# Mutating a nanobody against a Streptomyces thioredoxin family protein

A tyrosine, with a ring to pack against and a hydroxyl for hydrogen bonding, stood out on the surface studied here. It belonged to the target, a thioredoxin family protein from Streptomyces, and sat where a helix gave way to a short loop. Nearby strands and a second helix completed the site. The binder was a nanobody of 113 residues.

Target sequence: MTATADLLAVTDADFEKEVIASPIPVLVEFTASWCSPCRMMLPVLTQLAAERAGALKVLTMDVESNPRTQSDYSVLAMPTLIGFRNGEPITSLVGAVSGLRLREHFAGLL

Starting nanobody: DVQLVESGGGLVQPGGSLRLSCAASESIRNIPMLAWYRQGPGEQRELVAVIDSEGTAAYADSVKGRFTISRDNAKNMVYLLMSNLRPEDTAVYYCNRMRAEPWGQGTQVTVSS

In silico complex, binder last:
């Protein structure tokens, strides 16, 4: 797993370890290099990760490099955000959202 | 485990419309993402439309503006309204959730040219 400038990335190879087997909830942003809304979400997600360090893991997944997981989780639009608890996808959002909407939607995960 | 059963397929002329239905065996309220897929003759299964728990939808480019996905949590139903159908939309259509195995039998849509 390699860190990006602001958030750690997850891949097809380590998804099981980093997301499914995680002892704390995980928020995964599915993203692509061409996705401008994904880049606009970066400050919002970075802030959330900092606020909830130790209690929530926030990761990105590039769908261009990771087609297996993209297919497994029915990811069609970028960004798509999926919240995991105990290895199960329990909540999701299609599309970019404000920091307020993000926190409201994922409150049960946080 | 939730079982999802597709129905509503049939033979239509180009430009026609169909509504596909997907009946869930259990409540879909807590299923964060529901989706329709399709598989044409000799092709790999492709994702067509998705809808999250808040009702926000996304579509493959090939169907944007023509297809509408919806979910009715009270009836445990997912729908795909298909309009302005084309011969290339001919496929078996499948409804599923994330990590969807096993697949149902699907429902055949045939658009005659």
């Amino acid at each position: 797993m390699t860190a990006t400038a602001d958030l750690l990335a997850v891949t097809d190879a380590d998804f099981e370890k980093e997301v499914i087997a995680s002892p704390i909830p995980v928020l995964v942003e599915f993203t692509a290099s061409w996705c401008s809304p994904c880049r606009m979400m970066l400050p919002v997600l970075t802030q959330l990760a900092a606020e909830r360090a130790g209690a929530l893991k926030v990761l990105t997944m590039d769908v261009e490099s990771n087609p297996r997981t993209q297919s497994d989780y029915s990811v069609l639009a970028m960004p798509t955000l999926i919240g995991f608890r105990n290895g199960e996808p329990i909540t999701s959002l299609v599309g970019a959202v404000s920091g307020l909407r993000l926190r409201e939607h994922f409150a049960g995960l946080l | 485990d939730v079982q999802l059963v597709e129905s509503g397929g049939g033979l239509v002329q180009p430009g026609g419309s169909l509504r596909l239905s997907c009946a869930a065996s259990e409540s879909i309220r807590n299923i964060p993402m529901l989706a329709w897929y399709r598989q044409g003759p000799g092709e790999q299964r492709e994702l067509v439309a998705v809808i999250d728990s808040e009702g926000t939808a996304a579509y493959a480019d090939s169907v944007k503006g023509r297809f509408t996905i919806s979910r009715d949590n009270a009836k445990n139903m997912v729908y795909l309204l298909m309009s302005n159908l084309r011969p290339e939309d001919t496929a078996v259509y499948y409804c599923n959730r994330m990590r969807a195995e096993p697949w149902g039998q699907g429902t055949q849509v045939t658009v005659s040219s």

Every structure and effect on binding described here came from computation rather than experiment. Residues are numbered sequentially along each chain, not by an antibody convention.

In the starting model, all three of the binder's complementarity-determining regions (CDRs) met the target. In CDR1, Pro32 lay along target residues Ile90 to Ser92, and Met33 touched target Val94. CDR2 reached from the target's Ser74 to Ala77 loop across Val94 to Arg101 and His105. In CDR3, Met98 and Arg99 both met the tyrosine, target Tyr73. From the framework, Tyr37 hydrogen-bonded to target Ser74, and Leu47 rested against Ser74 and Leu76. Each round began from the best design so far, and its mutations were carried forward only if they improved the prediction.

Round 1. When it came to M33W with S53L, predicted binding to the target got far worse. Binder Met33 had rested on target Val94, while Ser53 in CDR2 only grazed target His105. The variant could not be placed reliably. Both new side chains were larger, so crowding was plausible, but neither could be blamed alone, and both were dropped.

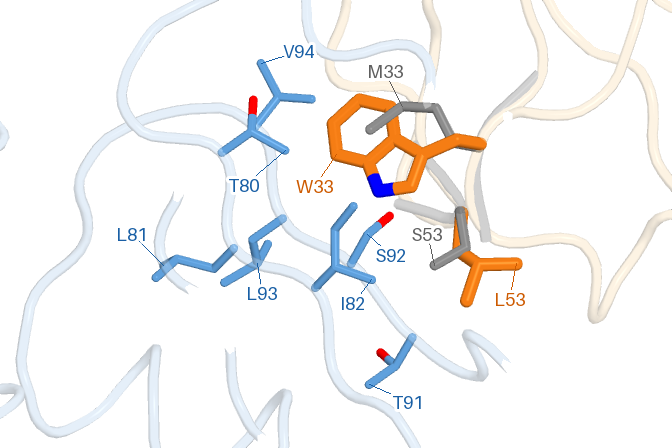
M33W and S53L laid onto the earlier pose near target Ser92, Leu93 and Val94, with old side chains gray, new ones orange and target residues blue. In every panel, a dashed line is a polar contact in that particular model; the text goes by what most predictions agree on, which may be fewer bonds.

Round 2. Modelled binding under N30G and A58T was severely impaired. Asn30 in CDR1 had made no lasting contact, and Ala58 in CDR2 had sat against target Ala77. No dependable pose remained. Glycine may have loosened CDR1, or the branched threonine may have fitted poorly where a methyl group had been.

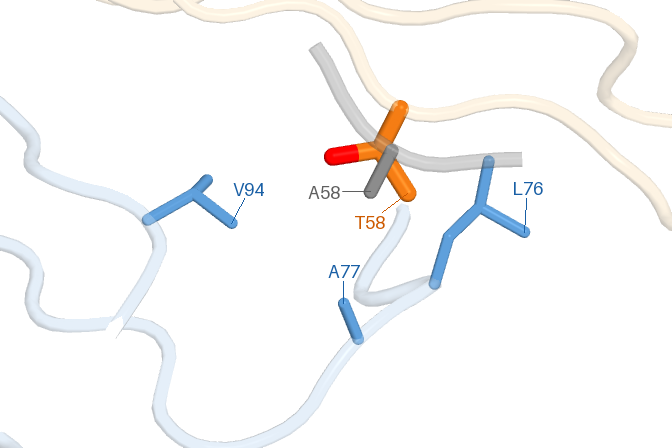
A58T beside target Leu76, Ala77 and Val94.

Round 3. The complex formed by the target and the binder bearing M98L was predicted to be much looser than with the best design so far. Binder Met98 had nestled against target Tyr73, Ile82 and Pro89, whereas the leucine variant had no trustworthy placement. Leucine is also hydrophobic, so this patch probably suited the reach and flexibility of unbranched methionine.

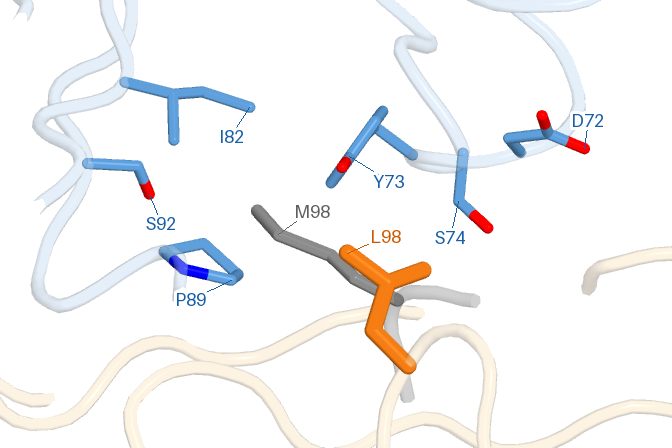
M98L among target Tyr73, Ile82 and Pro89.

Round 4. With V50L, computed binding became far weaker. Val50 in CDR2 had lain against Ser74 and Leu76 of the target loop, and after the mutation the binder's position was uncertain. Leucine adds a carbon and moves the branch point outward, which a close fit against the loop may not have allowed.

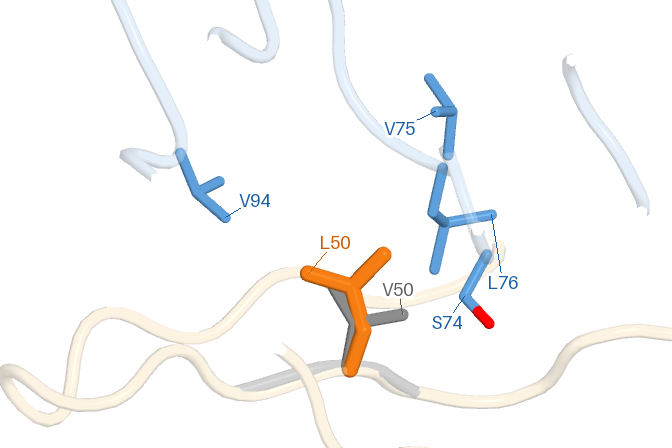
V50L laid onto the earlier pose beside target Ser74, Leu76 and Val94.

Round 5. Predicted binding under Y59I was essentially preserved. Tyr59 in CDR2 had only brushed target Leu76, and isoleucine did likewise, while neighbouring binder Ala58 gained contact with that leucine. The aromatic ring seemed dispensable at this edge of the interface, but with no clear gain the starting design stayed in place.

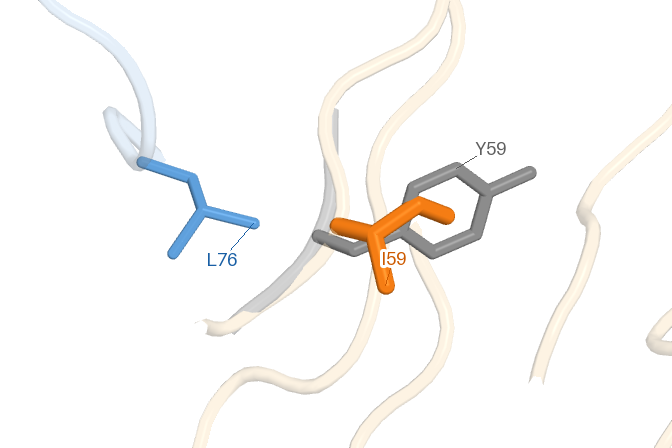
Y59I beside target Leu76.

Round 6. The binder bearing E54N and R99Q was expected to form a far looser complex. Glu54 in CDR2 had made a salt bridge with target Arg101 and a hydrogen bond to His105. Binder Arg99 had lain against target Asp72 and Tyr73, hydrogen-bonding to both. With shorter, neutral amides in place of both charges, no reliable pose emerged, and the two effects could not be separated.

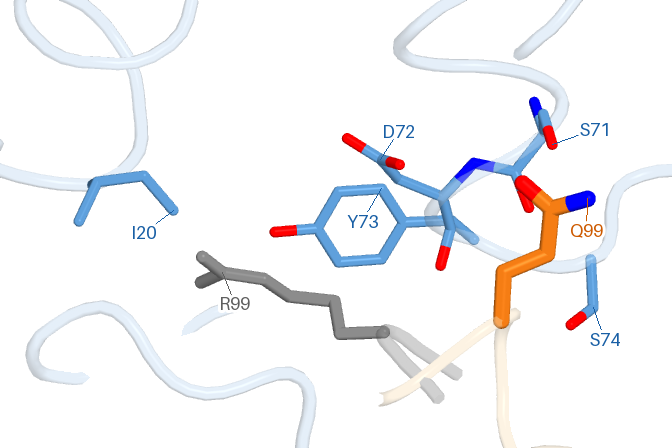
R99Q laid onto the earlier pose near target Asp72 and Tyr73.

Round 7. As for P32S, modelled binding got much worse. Binder Pro32 had pressed against target Ile90 and Thr91, with a backbone hydrogen bond to Ser92. The serine variant found no convincing placement. Serine could in principle keep that bond, so the likelier cost was lost packing surface or a more flexible CDR1.

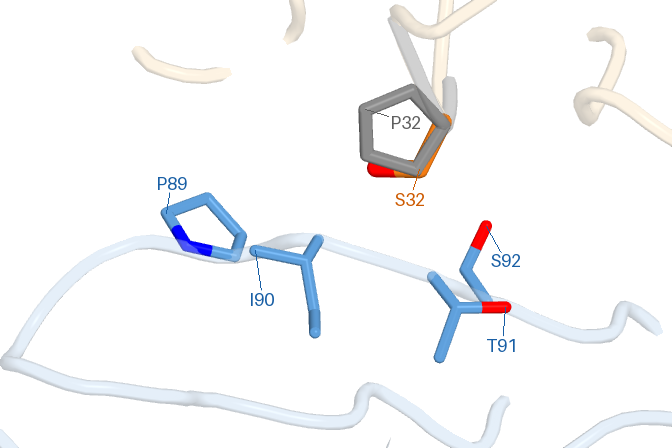
P32S laid onto the earlier pose along target Pro89 to Ser92.

Round 8. Computed binding under D52L was greatly impaired. Asp52 in CDR2 had touched target Val94 and hydrogen-bonded to its backbone, but the variant's contacts could not be established. Leucine resembles aspartate in shape yet cannot accept a hydrogen bond, so it may have left a target backbone group without a partner.

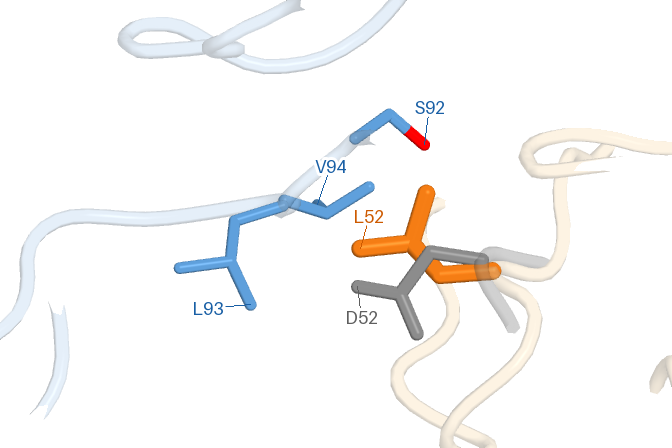
D52L laid onto the earlier pose beside target Ser92, Leu93 and Val94.

Round 9. The complex carrying Y59V and M98W was predicted to be far looser than with the best design so far. Its geometry was unresolved. Binder Tyr59 had scarcely reached target Leu76 and had already tolerated isoleucine. Suspicion therefore fell on forcing a rigid tryptophan against target Tyr73, Ile82 and Pro89, although the pair did not prove it.

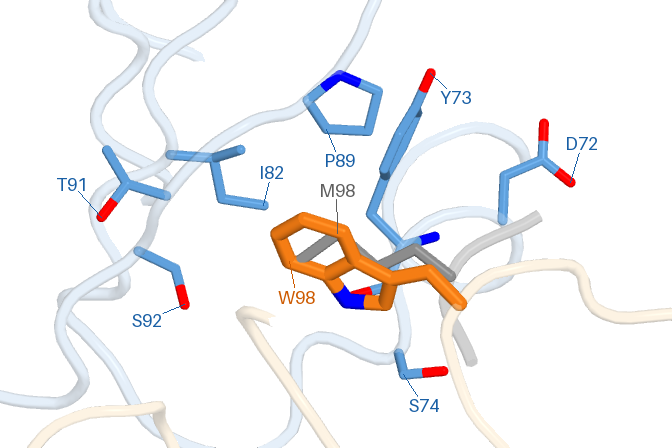
M98W among target Tyr73, Ile82 and Pro89.

Round 10. When it came to E54S, predicted binding stayed about where it was. Binder Glu54 gave up its salt bridge to target Arg101 and its hold on His105, and serine merely grazed Arg101. Exposed charge pairs often repay little more than the cost of shedding water, which may explain the indifference. The mutation was not kept.

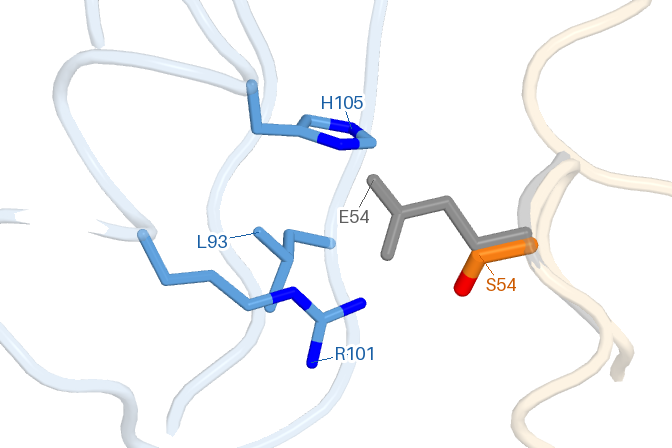
E54S near target Leu93, Arg101 and His105.

Round 11. Modelled binding under A57V was badly impaired. Neither alanine nor valine at this CDR2 position made steady contact with the target, so the contacts did not explain the result. An indirect effect on the shape of CDR2 was one possibility.

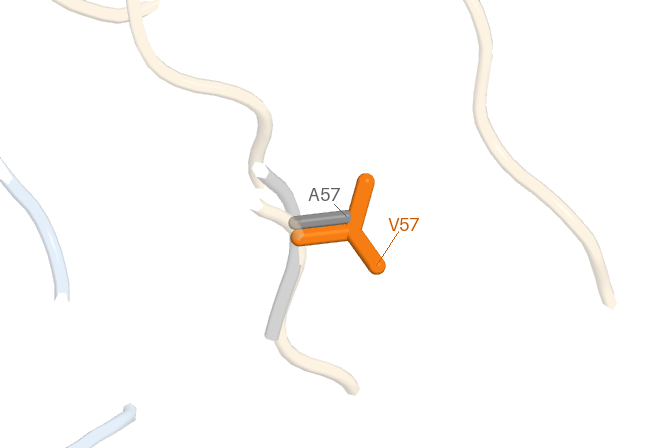
A57V, with no target residue close enough to be drawn.

Round 12. The binder bearing M33S and M98Y was expected to hold the target much more loosely. One methionine had met target Val94, and the other Tyr73, Ile82 and Pro89, but their replacements could not be located with confidence. Serine may have offered too little nonpolar surface, tyrosine too rigid a ring, or both.

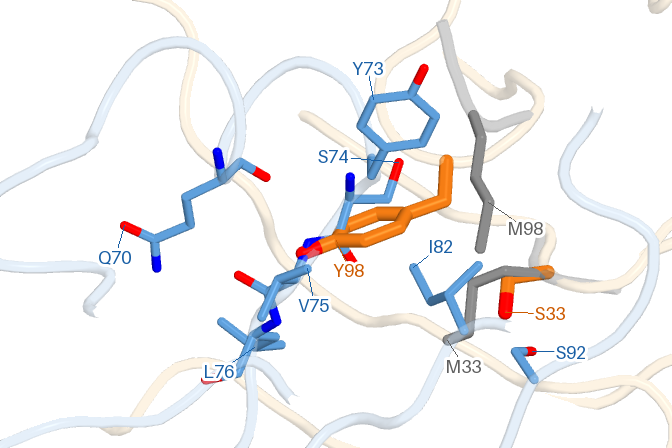
M98Y and M33S laid onto the earlier pose near target Tyr73, Ser74, Ile82 and Ser92.

Round 13. With V50T and R99G, computed binding fell sharply. No credible pose was found. Threonine kept the shape of binder Val50 but put a hydroxyl where valine had met target Ser74 and Leu76. Glycine removed the arginine side chain that had lain against target Asp72 and Tyr73. Either change could have accounted for the loss.

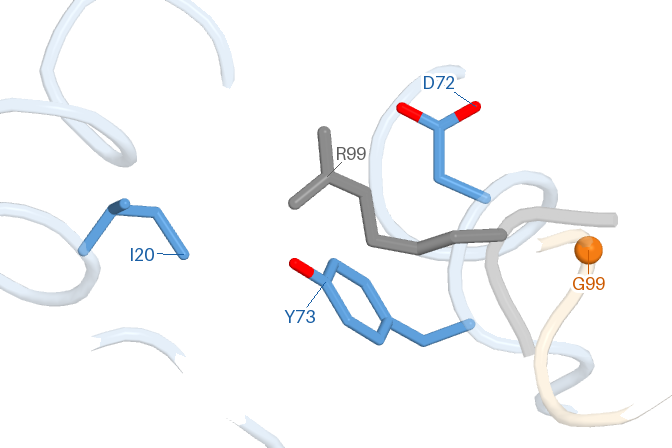
R99G near target Ile20, Asp72 and Tyr73.

Round 14. Predicted binding under A58S was strongly impaired. Binder Ala58 had sat against target Ala77, and adding a single hydroxyl left the pose in doubt. Together with the threonine of round 2, this suggested that the position disfavoured added polarity or bulk.

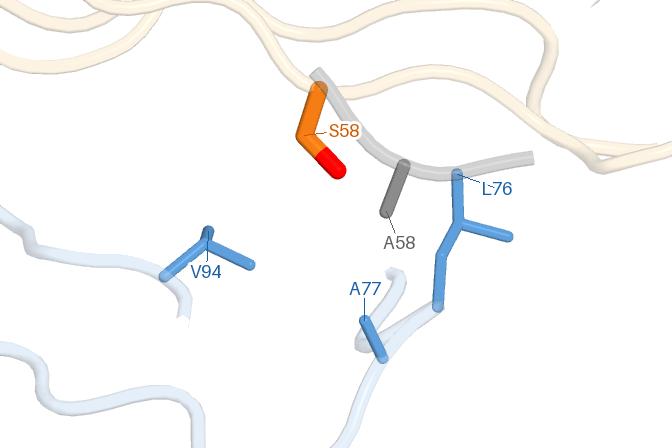
A58S beside target Leu76, Ala77 and Val94.

Round 15. The complex bearing D52R was modelled as far looser than with the best design so far. Binder Asp52's hydrogen bond to the backbone of target Val94 gave way to no definite arrangement. Arginine is long and donates hydrogen bonds, so its result, like leucine's, pointed to a need for a short acceptor.

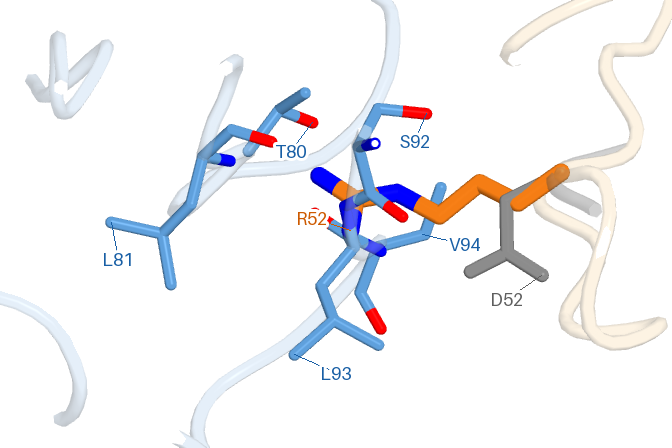
D52R laid onto the earlier pose beside target Ser92, Leu93 and Val94.

Round 16. As for D52W with M98L, expected binding got far worse. The binder residues that had met target Val94 and the Tyr73 patch were both replaced, and the variant had no reliable placement. M98L had been damaging alone, so this round said little about tryptophan. The starting sequence remained the best design so far.

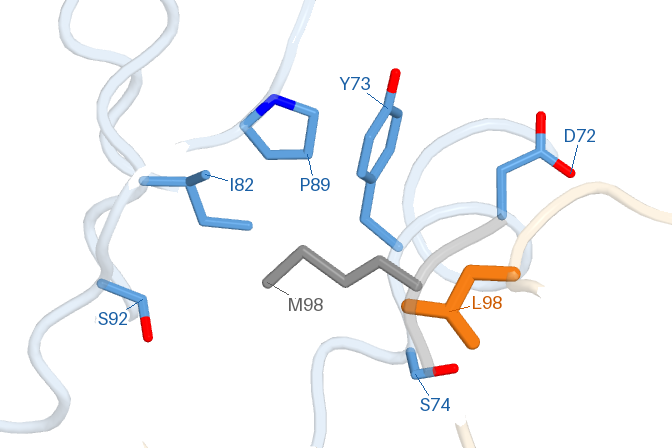
M98L beside target Tyr73, Ile82, Pro89 and Ser92.

Round 17. Predicted binding under P32H and A35F, both in CDR1, was improved. His32 kept proline's contacts with target Ile90 and Thr91, extended the packing to Pro89 and Ser92, and hydrogen-bonded to Ser92 and the Pro89 backbone. Phe35 pressed against target Ser74, which alanine had hardly reached. Elsewhere, binder Met33 shifted from target Val94 to Ser92, and binder Glu54 gained contact with target Leu93. Binder Val50 lost touch with target Ser74, and binder Arg99 lost its backbone-to-backbone bond with target Asp72. Fuller packing and new hydrogen bonds probably outweighed these losses, although neither mutation could be credited alone. Both were carried forward.

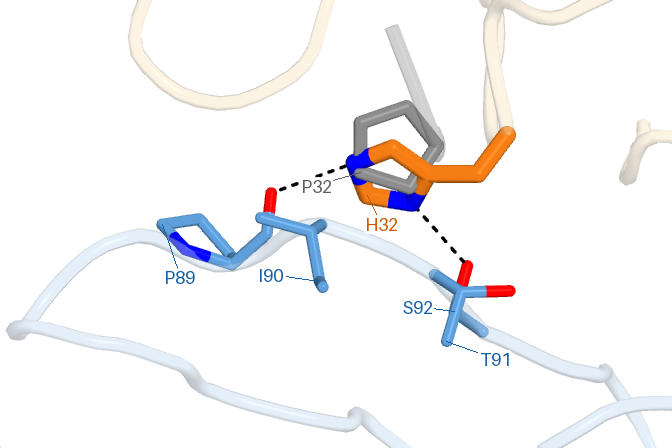
P32H along target Pro89, Ile90, Thr91 and Ser92.

Round 18. The complex formed by the target and the binder bearing Y59M was predicted to be tighter than with the best design so far. Methionine at this CDR2 position only skimmed target Leu76, just as tyrosine had, so the contacts offered no explanation for the gain. The mutation was kept.

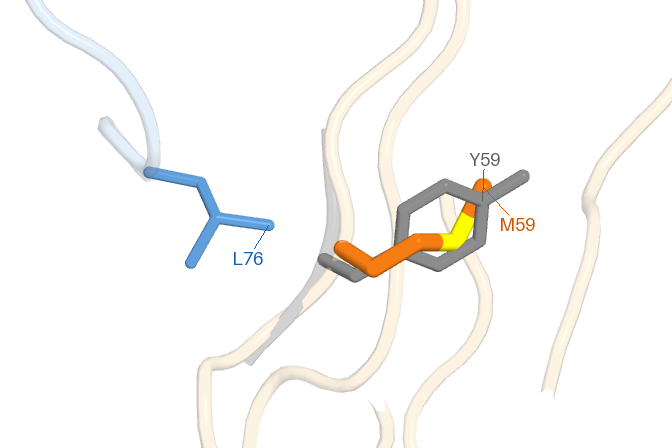
Y59M beside target Leu76.

The best design overall combined P32H, A35F and Y59M. Its interface was modelled with confidence, and its predicted binding was far better than that of the starting nanobody.

Final sequence: DVQLVESGGGLVQPGGSLRLSCAASESIRNIHMLFWYRQGPGEQRELVAVIDSEGTAAMADSVKGRFTISRDNAKNMVYLLMSNLRPEDTAVYYCNRMRAEPWGQGTQVTVSS

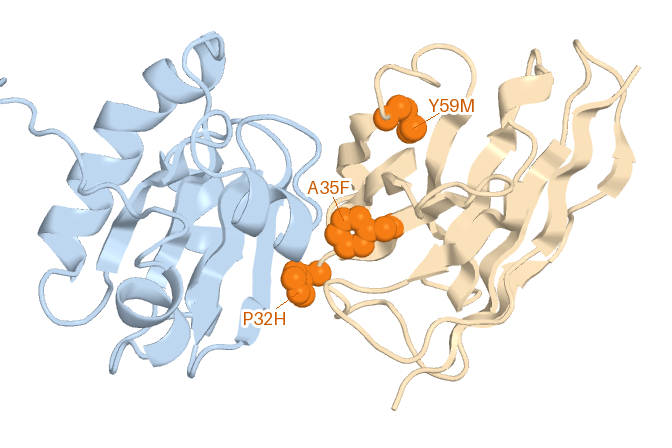
The whole final complex, with the target pale blue, the binder pale orange and the side chains from P32H, A35F and Y59M as orange spheres.

Taken together, the predictions favoured a binder that combined packing with hydrogen bonds along the target strand from Pro89 to Val94. Binder His32 served one end, and a short acceptor, Asp52, served the other, with Met33 and Thr56 adding contact. Against target Ser74 and Leu76, the favoured binder surface was aromatic and aliphatic, made of Phe35, Tyr37, Leu47 and Val50, though the benefit of Phe35 was seen only together with His32. Around target Tyr73, the models preferred a flexible, unbranched methionine at binder position 98. Arg99 lay alongside it but was never changed alone.

The predictions argued against leucine at binder positions 50, 52 or 98, arginine at 52, serine at 32 or 58, and valine at 57. Aromatic rings at 98 also looked unfavourable, though they were tried only in pairs. There was more freedom at binder position 54, where the salt bridge appeared dispensable, and at the peripheral position 59, where isoleucine was tolerated and methionine was favoured.